# Mutating a minibinder against GreA

The target is transcription elongation factor GreA from Candidatus Falkowbacteria.

Target sequence: MSDHIILTEEGKVKLEKELEQIKKVRLPAVIEKIEQAKEMGDLSENAEYHDAKDEQGLMMARASEIEGCLKIAIISEPNTSTDEVGMGSCFIAEDATGNRKEYTVVGFNEADPAVGRISNESPIGQAFMNKKPGETVEFEAPRGTIVFKIIEIK

Starting binder: QTEAERLREFGRRAEREHPDWFRKARRRLRRLGLDPGDDRESEALLLRRILIWYAAAERASPSD

Predicted complex (target, then binder):
């Protein structure tokens, strides 16, 4: 039926704070920039006006995204089980060359690839969800199909 | 080259390489009430999602 977005309580709080910051601080500031740019009214100020409008649009879209997420969010407790990968799981995966990598499954908008935090909604996160130690997973990546074996769930 | 230009260039390449990722991301945005085909703001959100997914996939790939 309808999908939902899985968040941790901490992730929900972070989204709520971001939404408040956008609505109460950032949008008012950019709206003022737009008004100032309109008052100058020459060709050299068209770029400044358009930059400010772009910034406003991005903030409004982000706010709408957060509101939409919060409407359909289900709060999930971090998975403490080592039986299978779930929300919040930290696990070790080994690629086809024997290199081991550590991943943590995180919720919507909490991804940070540089430190191995992968969204449960991303292709890689989807491949690992509900899998058990010893299982092999694969997913499509820019360089082709990547294959991992789950070594352990911490 | 500006960051906006880099993001758009990345988006064109990524769409050629991973149209299925774009279909998934567009579906999610539509469920949130954000239609990526109708406005620039939804397009920016789409490209940010794809960028994050692409970066995660790059990290998962074997090193050169």
């Amino acid at each position: 039926m309808s999908d939902h977005i899985i968040l941790t309580e901490e992730g929900k709080v972070k989204l709520e704070k971001e939404l408040e910051q956008i609505k109460k601080v950032r949008l008012p500031a950019v709206i003022e920039k737009i008004e100032q740019a309109k008052e100058m009214g020459d060709l050299s100020e068209n770029a400044e006006y358009h930059d400010a409008k772009d910034e406003q649009g991005l903030m409004m879209a982000r706010a709408s995204e957060i509101e939409g997420c919060l409407k359909i969010a289900i709060i999930s407790e971090p998975n403490t089980s080592t039986d299978e990968v779930g929300m919040g799981s930290c696990f070790i995966a080994e690629d086809a060359t024997g290199n081991r990598k550590e991943y943590t499954v995180v919720g919507f908008n909490e991804a940070d690839p540089a430190v191995g935090r992968i969204s449960n909604e991303s292709p890689i996160g989807q491949a690992f969800m509900n899998k058990k130690p010893g299982e092999t997973v694969e997913f499509e990546a820019p360089r082709g199909t990547i294959v991992f074996k789950i070594i352990e769930i911490k | 080259q500006t960051e906006a230009e880099r993001l758009r260039e990345f988006g064109r390449r990524a769409e050629r390489e991973h149209p299925d990722w774009f279909r998934k991301a567009r579906r999610r945005l539509r469920r949130l009430g954000l239609d990526p085909g109708d406005d620039r703001e939804s397009e920016a959100l789409l490209l940010r999602r794809i960028l994050i997914w692409y970066a995660a996939a790059e990290r998962a790939s074997p090193s050169d």

All structures and binding effects described here are computed predictions, not measurements.

## The binder's loops and the start of helix 3

Round 1 tries H18M/S61D. The binder's H18 rests against GreA's E140, A141 and P142, while the backbone of its S61 hydrogen-bonds to target K101. Predicted binding is much weaker, and the starting design remains the running best. The variant has no reliable placement, so contacts cannot explain the loss.

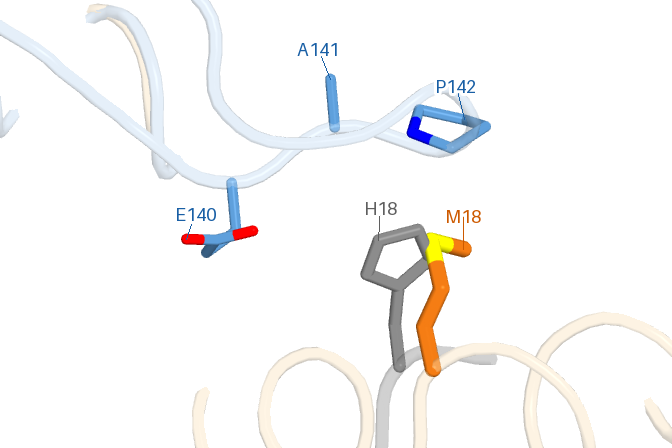
H18M overlaid on the earlier pose near target E140, A141 and P142, with the old side chain gray, the new one orange and target residues blue. These views use one predicted model apiece and draw its polar contacts as dashes; some don't hold up in repeat predictions, and the text doesn't count them.

Round 2 makes W21N/E41Y. W21, in helix 2, touches target P123 and P142; E41, in helix 3, lies against target G57 and A61. The calculation disfavors the pair and leaves the pose uncertain. Asparagine may cover the prolines poorly, or tyrosine may crowd the target helix.

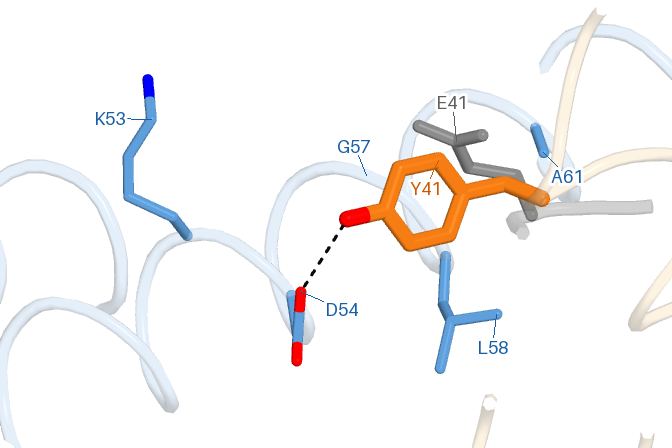
E41Y beside target D54, G57, L58 and A61.

Round 3 tests E41A/S61A, changing the glutamate facing target G57 and A61 and the serine bonded to target K101. The modelled interaction gets much stronger, and this becomes the running best. A41 touches target G57, and the binder's A61 keeps the backbone bond. Binder R31 trades its salt bridge with target D3 for contact with I72. Alanine plausibly fits better than glutamate against a flat patch of an acidic helix, although either mutation could be responsible.

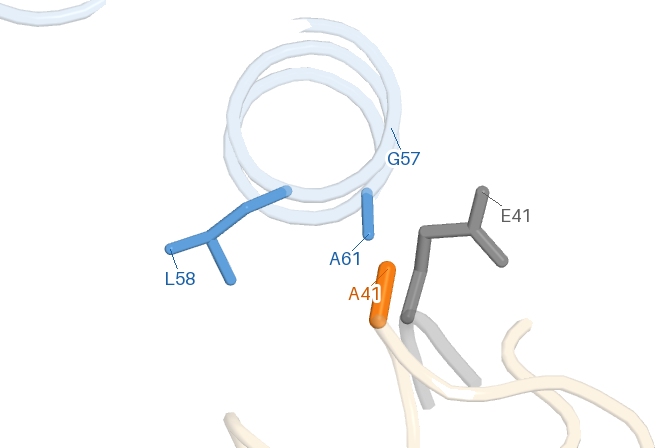
E41A facing target G57, L58 and A61.

## Helix 2 and both ends of helix 3

Round 4 introduces W21L/L32F/A55M. W21 covers target P123, A141 and P142; L32, also in helix 2, sits among target I5, G68, C69, I72 and F108; A55, in helix 3, meets target P113. The set is predicted to weaken binding. L21 only grazes target P123, F32 gains target E65 but loses I72 and F108, and M55 stays on target P113. Reduced nonpolar packing is a likely cause.

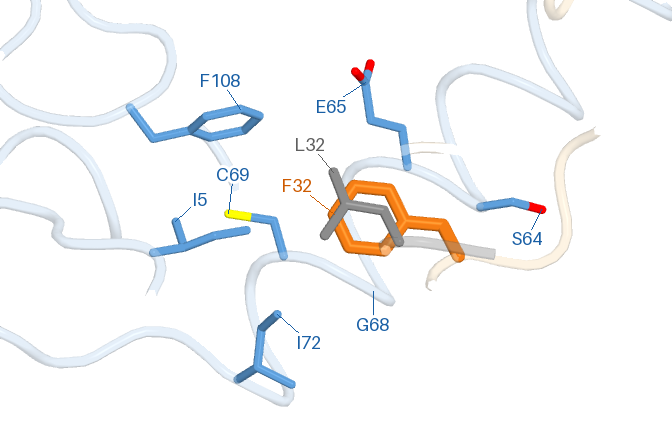
L32F among target I5, E65, G68, C69, I72 and F108.

Round 5 makes R28L/R59A/S63P. R28, in helix 2, pairs with target E121 and contacts S2, H4 and I5. R59, late in helix 3, hydrogen-bonds to target K101, P113 and A114, while S63 in the tail brushes target T97 and N99. Predicted binding is about unchanged, so the running best stays. L28 meets target F108, A59 keeps only the backbone bond to target K101, and P63 skims target N99. Binder R31 takes over the salt bridge, perhaps compensating.

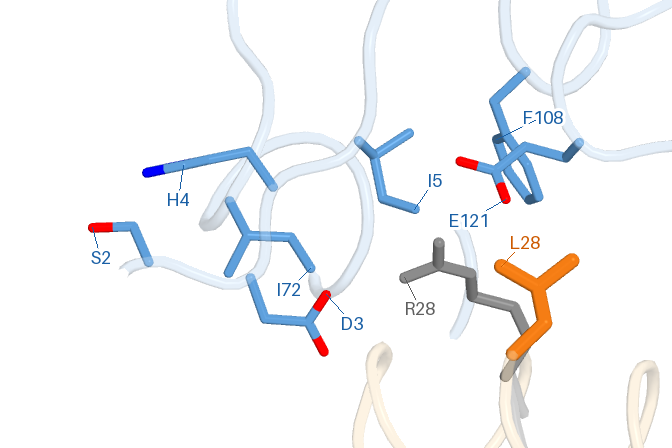
R28L near target S2, H4, I5, F108 and E121.

Round 6 tries R40P/A41I/A61S. R40 forms a salt bridge with target D54, A41 touches target G57, and the binder's A61 bonds to target K101. This variant is expected to be a much weaker binder, and it cannot be placed with confidence. Proline might disturb the start of helix 3, and branched isoleucine might not fit against the target's glycine.

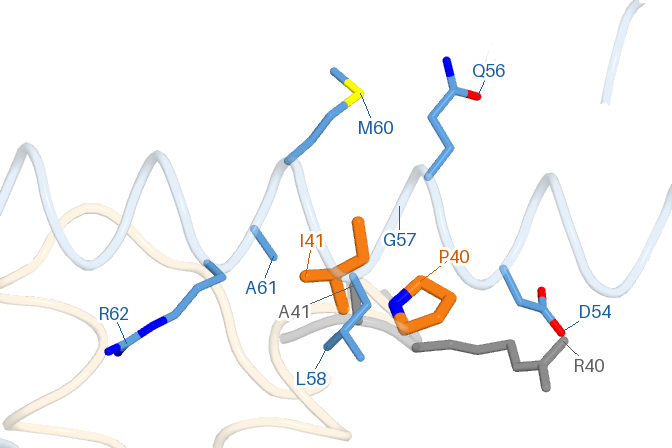
R40P/A41I overlaid on the earlier pose near target D54, G57, L58 and A61.

Round 7 combines R31E/R59A. R31, in helix 2, leans on target I72, and R59 bonds to target K101, P113 and A114. The modelled interaction holds about level, and neither mutation is kept. E31 has no lasting partner, while A59 retains the backbone bond to target K101. Neither arginine side chain seems essential.

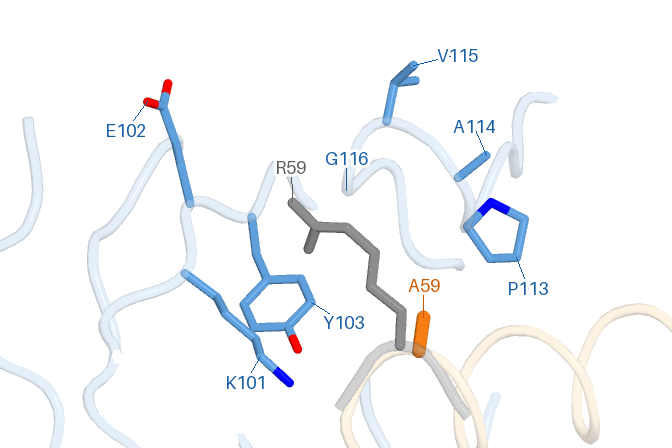
R59A beside target K101, P113 and A114.

Round 8 tests A41Q/R59A/A61S. A41 touches target G57, the binder's R59 and A61 both bond to target K101, and R59 also reaches target P113 and A114. Predicted binding is weaker. Q41 contacts target G57 and L58, and the backbone bonds to K101 survive, so the contacts offer little explanation. Since R59A appears tolerated in earlier rounds, suspicion falls on losing alanine at binder position 41, 61 or both.

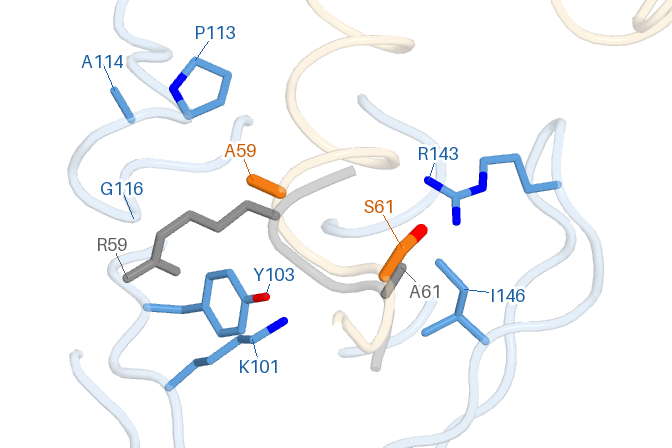
R59A/A61S near target K101, P113, A114 and R143.

## The face toward GreA's P113 loop

Round 9 makes R31E/I52E. R31 touches target I72, and I52, midway along helix 3, rests on target P113. The pair is favored by the calculation and joins the running best. E31 now meets target S2, while E52 spans target A111 and P113. Glutamate's methylene groups can pack while its charged tip stays in water. R31E brings no evident gain in round 7, which hints at I52E without isolating it.

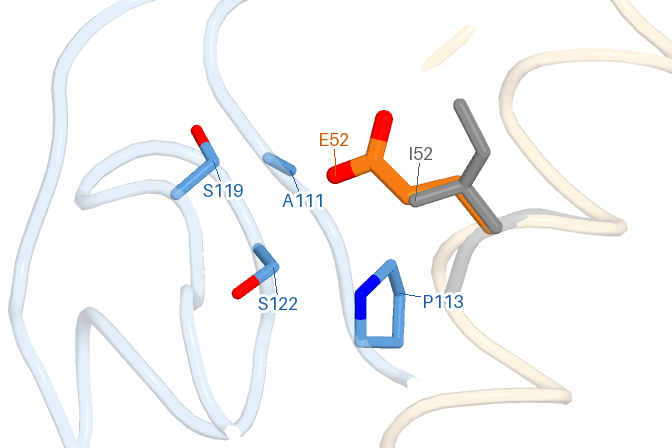
I52E beside target A111, P113, S119 and S122.

Round 10 introduces F22Y/L46A/R59L. F22 in helix 2 and L46 in helix 3 have no persistent contact with GreA; R59 bonds to target K101 and A114. Predicted binding is stronger, and all three mutations are carried forward. Y22 and A46 still lack steady partners, while L59 keeps the backbone bond and lies against target P113, a suitable nonpolar neighbor.

The binder also shifts. Its T2 and E3 reach target D51 and L58, respectively, while W21 leaves target P123 and R28 leaves target H4 and I5. Altered packing inside the binder could therefore matter as much as the new leucine.

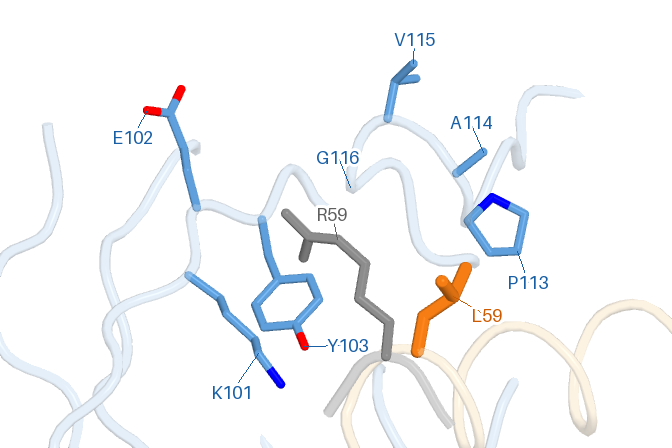
R59L near target K101, P113 and A114.

## Contacts with GreA's acidic helix and E121

Round 11 tries S42H/R48Y in helix 3. S42 grazes target A61, and R48 sits close to the likewise positive target R62. The modelled interaction gets much weaker, with no dependable pose. Any relief of charge repulsion may be outweighed by the difficulty of fitting rings against the target helix.

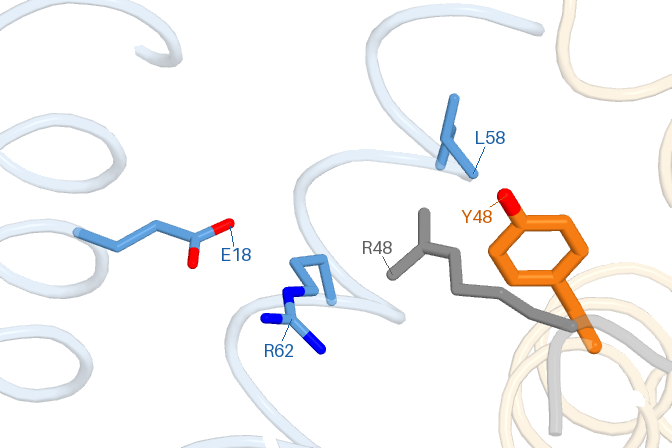
R48Y near target E18, L58 and R62.

Round 12 tests R28A/R48Q. R28 now hydrogen-bonds to the backbone of target E121 and touches Q126, while R48 neighbors target R62. The pair is disfavored by the calculation. Neither new residue holds a contact with GreA. Losing the R28 interactions is a plausible cause, but R48 is replaced in both this round and the previous one, so it may be useful despite its charge.

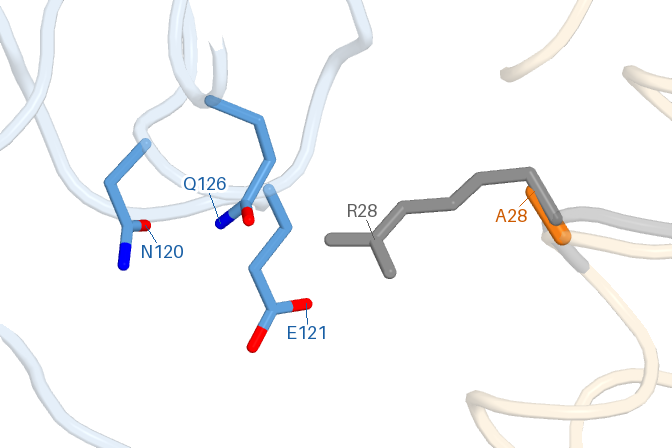
R28A beside target N120, E121 and Q126.

Round 13 makes T2R/R49K. Near the N terminus, T2 touches target D51 and E55. In helix 3, R49 forms salt bridges with target E65 and E121 and lies against F108. These mutations are predicted to weaken binding. R2 finds no stable partner, and binder R8 loses its salt bridge to target D54. K49 retains target F108 and E121 but loses E65, suggesting that lysine cannot span the acids as arginine's broad guanidinium group does.

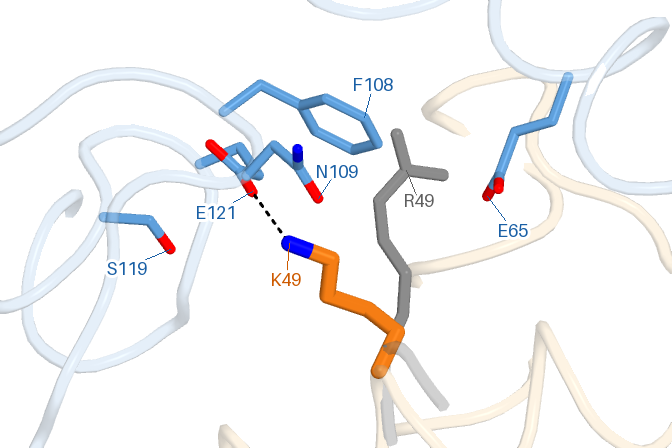
R49K among target E65, F108 and E121.

## The binder's leucines and tryptophans

Round 14 introduces R40N/L45Y/W53E along helix 3. R40 now only brushes target D54, L45 nestles among target L58, A61, R62 and E65, and W53 covers target S122 and P123. Predicted binding is much weaker, and no trustworthy pose emerges. Tyrosine may overfill the leucine's site, and glutamate is probably a poor substitute for an aromatic ring against proline.

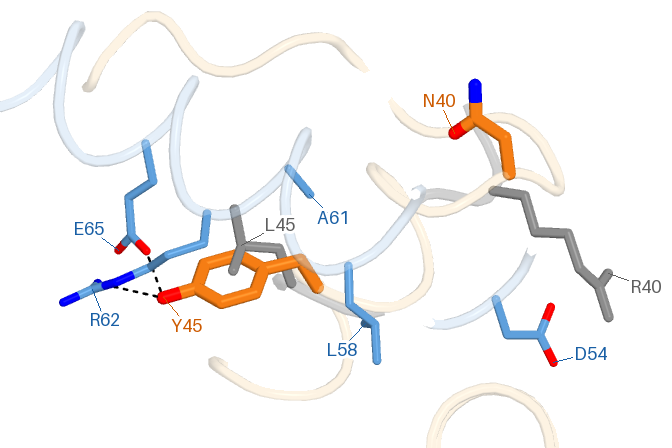
R40N/L45Y facing target D54, L58, A61, R62 and E65.

Round 15 tries W21M/L59E. W21 rests on target A141 and P142; L59 touches target P113 and bonds to K101. The calculation strongly disfavors the pair. Both replacements keep those partners, so the contacts do not readily explain so large a loss. Elsewhere, binder R28 changes its contacts and R49 approaches the positive target R62. Poorer nonpolar coverage of the prolines is one possibility.

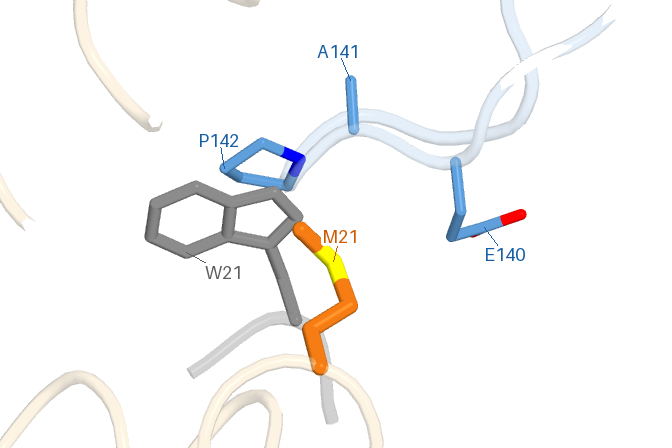
W21M beside target E140, A141 and P142.

Round 16 tests E52Q/W53E. E52 contacts target A111 and P113, and W53 lies over target S122 and P123. The result is expected to be a much weaker binder, and its placement is unresolved. W53E is shared with round 14, making it the likelier cause, though it is never tested alone. It removes a broad ring and could put negative charge near target E121.

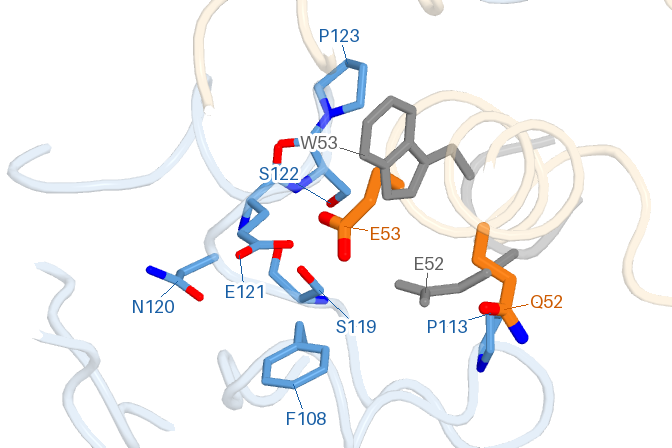
E52Q/W53E overlaid on the earlier pose near target P113, E121, S122 and P123.

## The whole interface

The best design overall comes from round 10 and carries F22Y/R31E/E41A/L46A/I52E/R59L/S61A. Its interface is modelled with confidence, and its predicted binding is much stronger than that of the starting design.

Final binder: QTEAERLREFGRRAEREHPDWYRKARRRLRELGLDPGDDRASEALALRRILEWYAAAELAAPSD

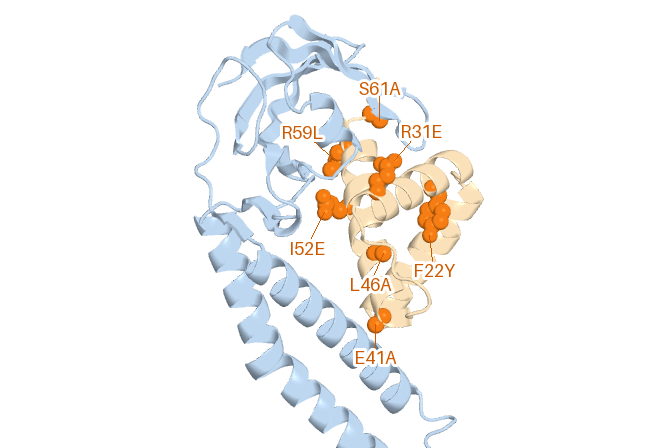
The final complex, with GreA pale blue, the binder pale orange and side chains that differ from the start shown as orange spheres.

The predictions favor an interface carried mainly by the binder's helix 3. Against GreA's acidic helix, they favor a small residue at binder position 41, leucine at 45, and arginine at 49 to reach both target E65 and E121. They also favor nonpolar cover for the target's prolines: W21 on target P142, W53 on target P123, and L59 on target P113, where E52 packs as well. R28 supplies a hydrogen bond to the target backbone. Binder residues 59 to 61 hold target K101 through their own backbone, with alanine the apparent preference at 61.

The calculation disfavors variants with larger side chains at binder positions 41, 42 or 45, proline at 40, replacements for either interface tryptophan or for R48, or acidic residues at 53, 59 or 61. Because every round changes several residues together, these preferences are inferred from combinations.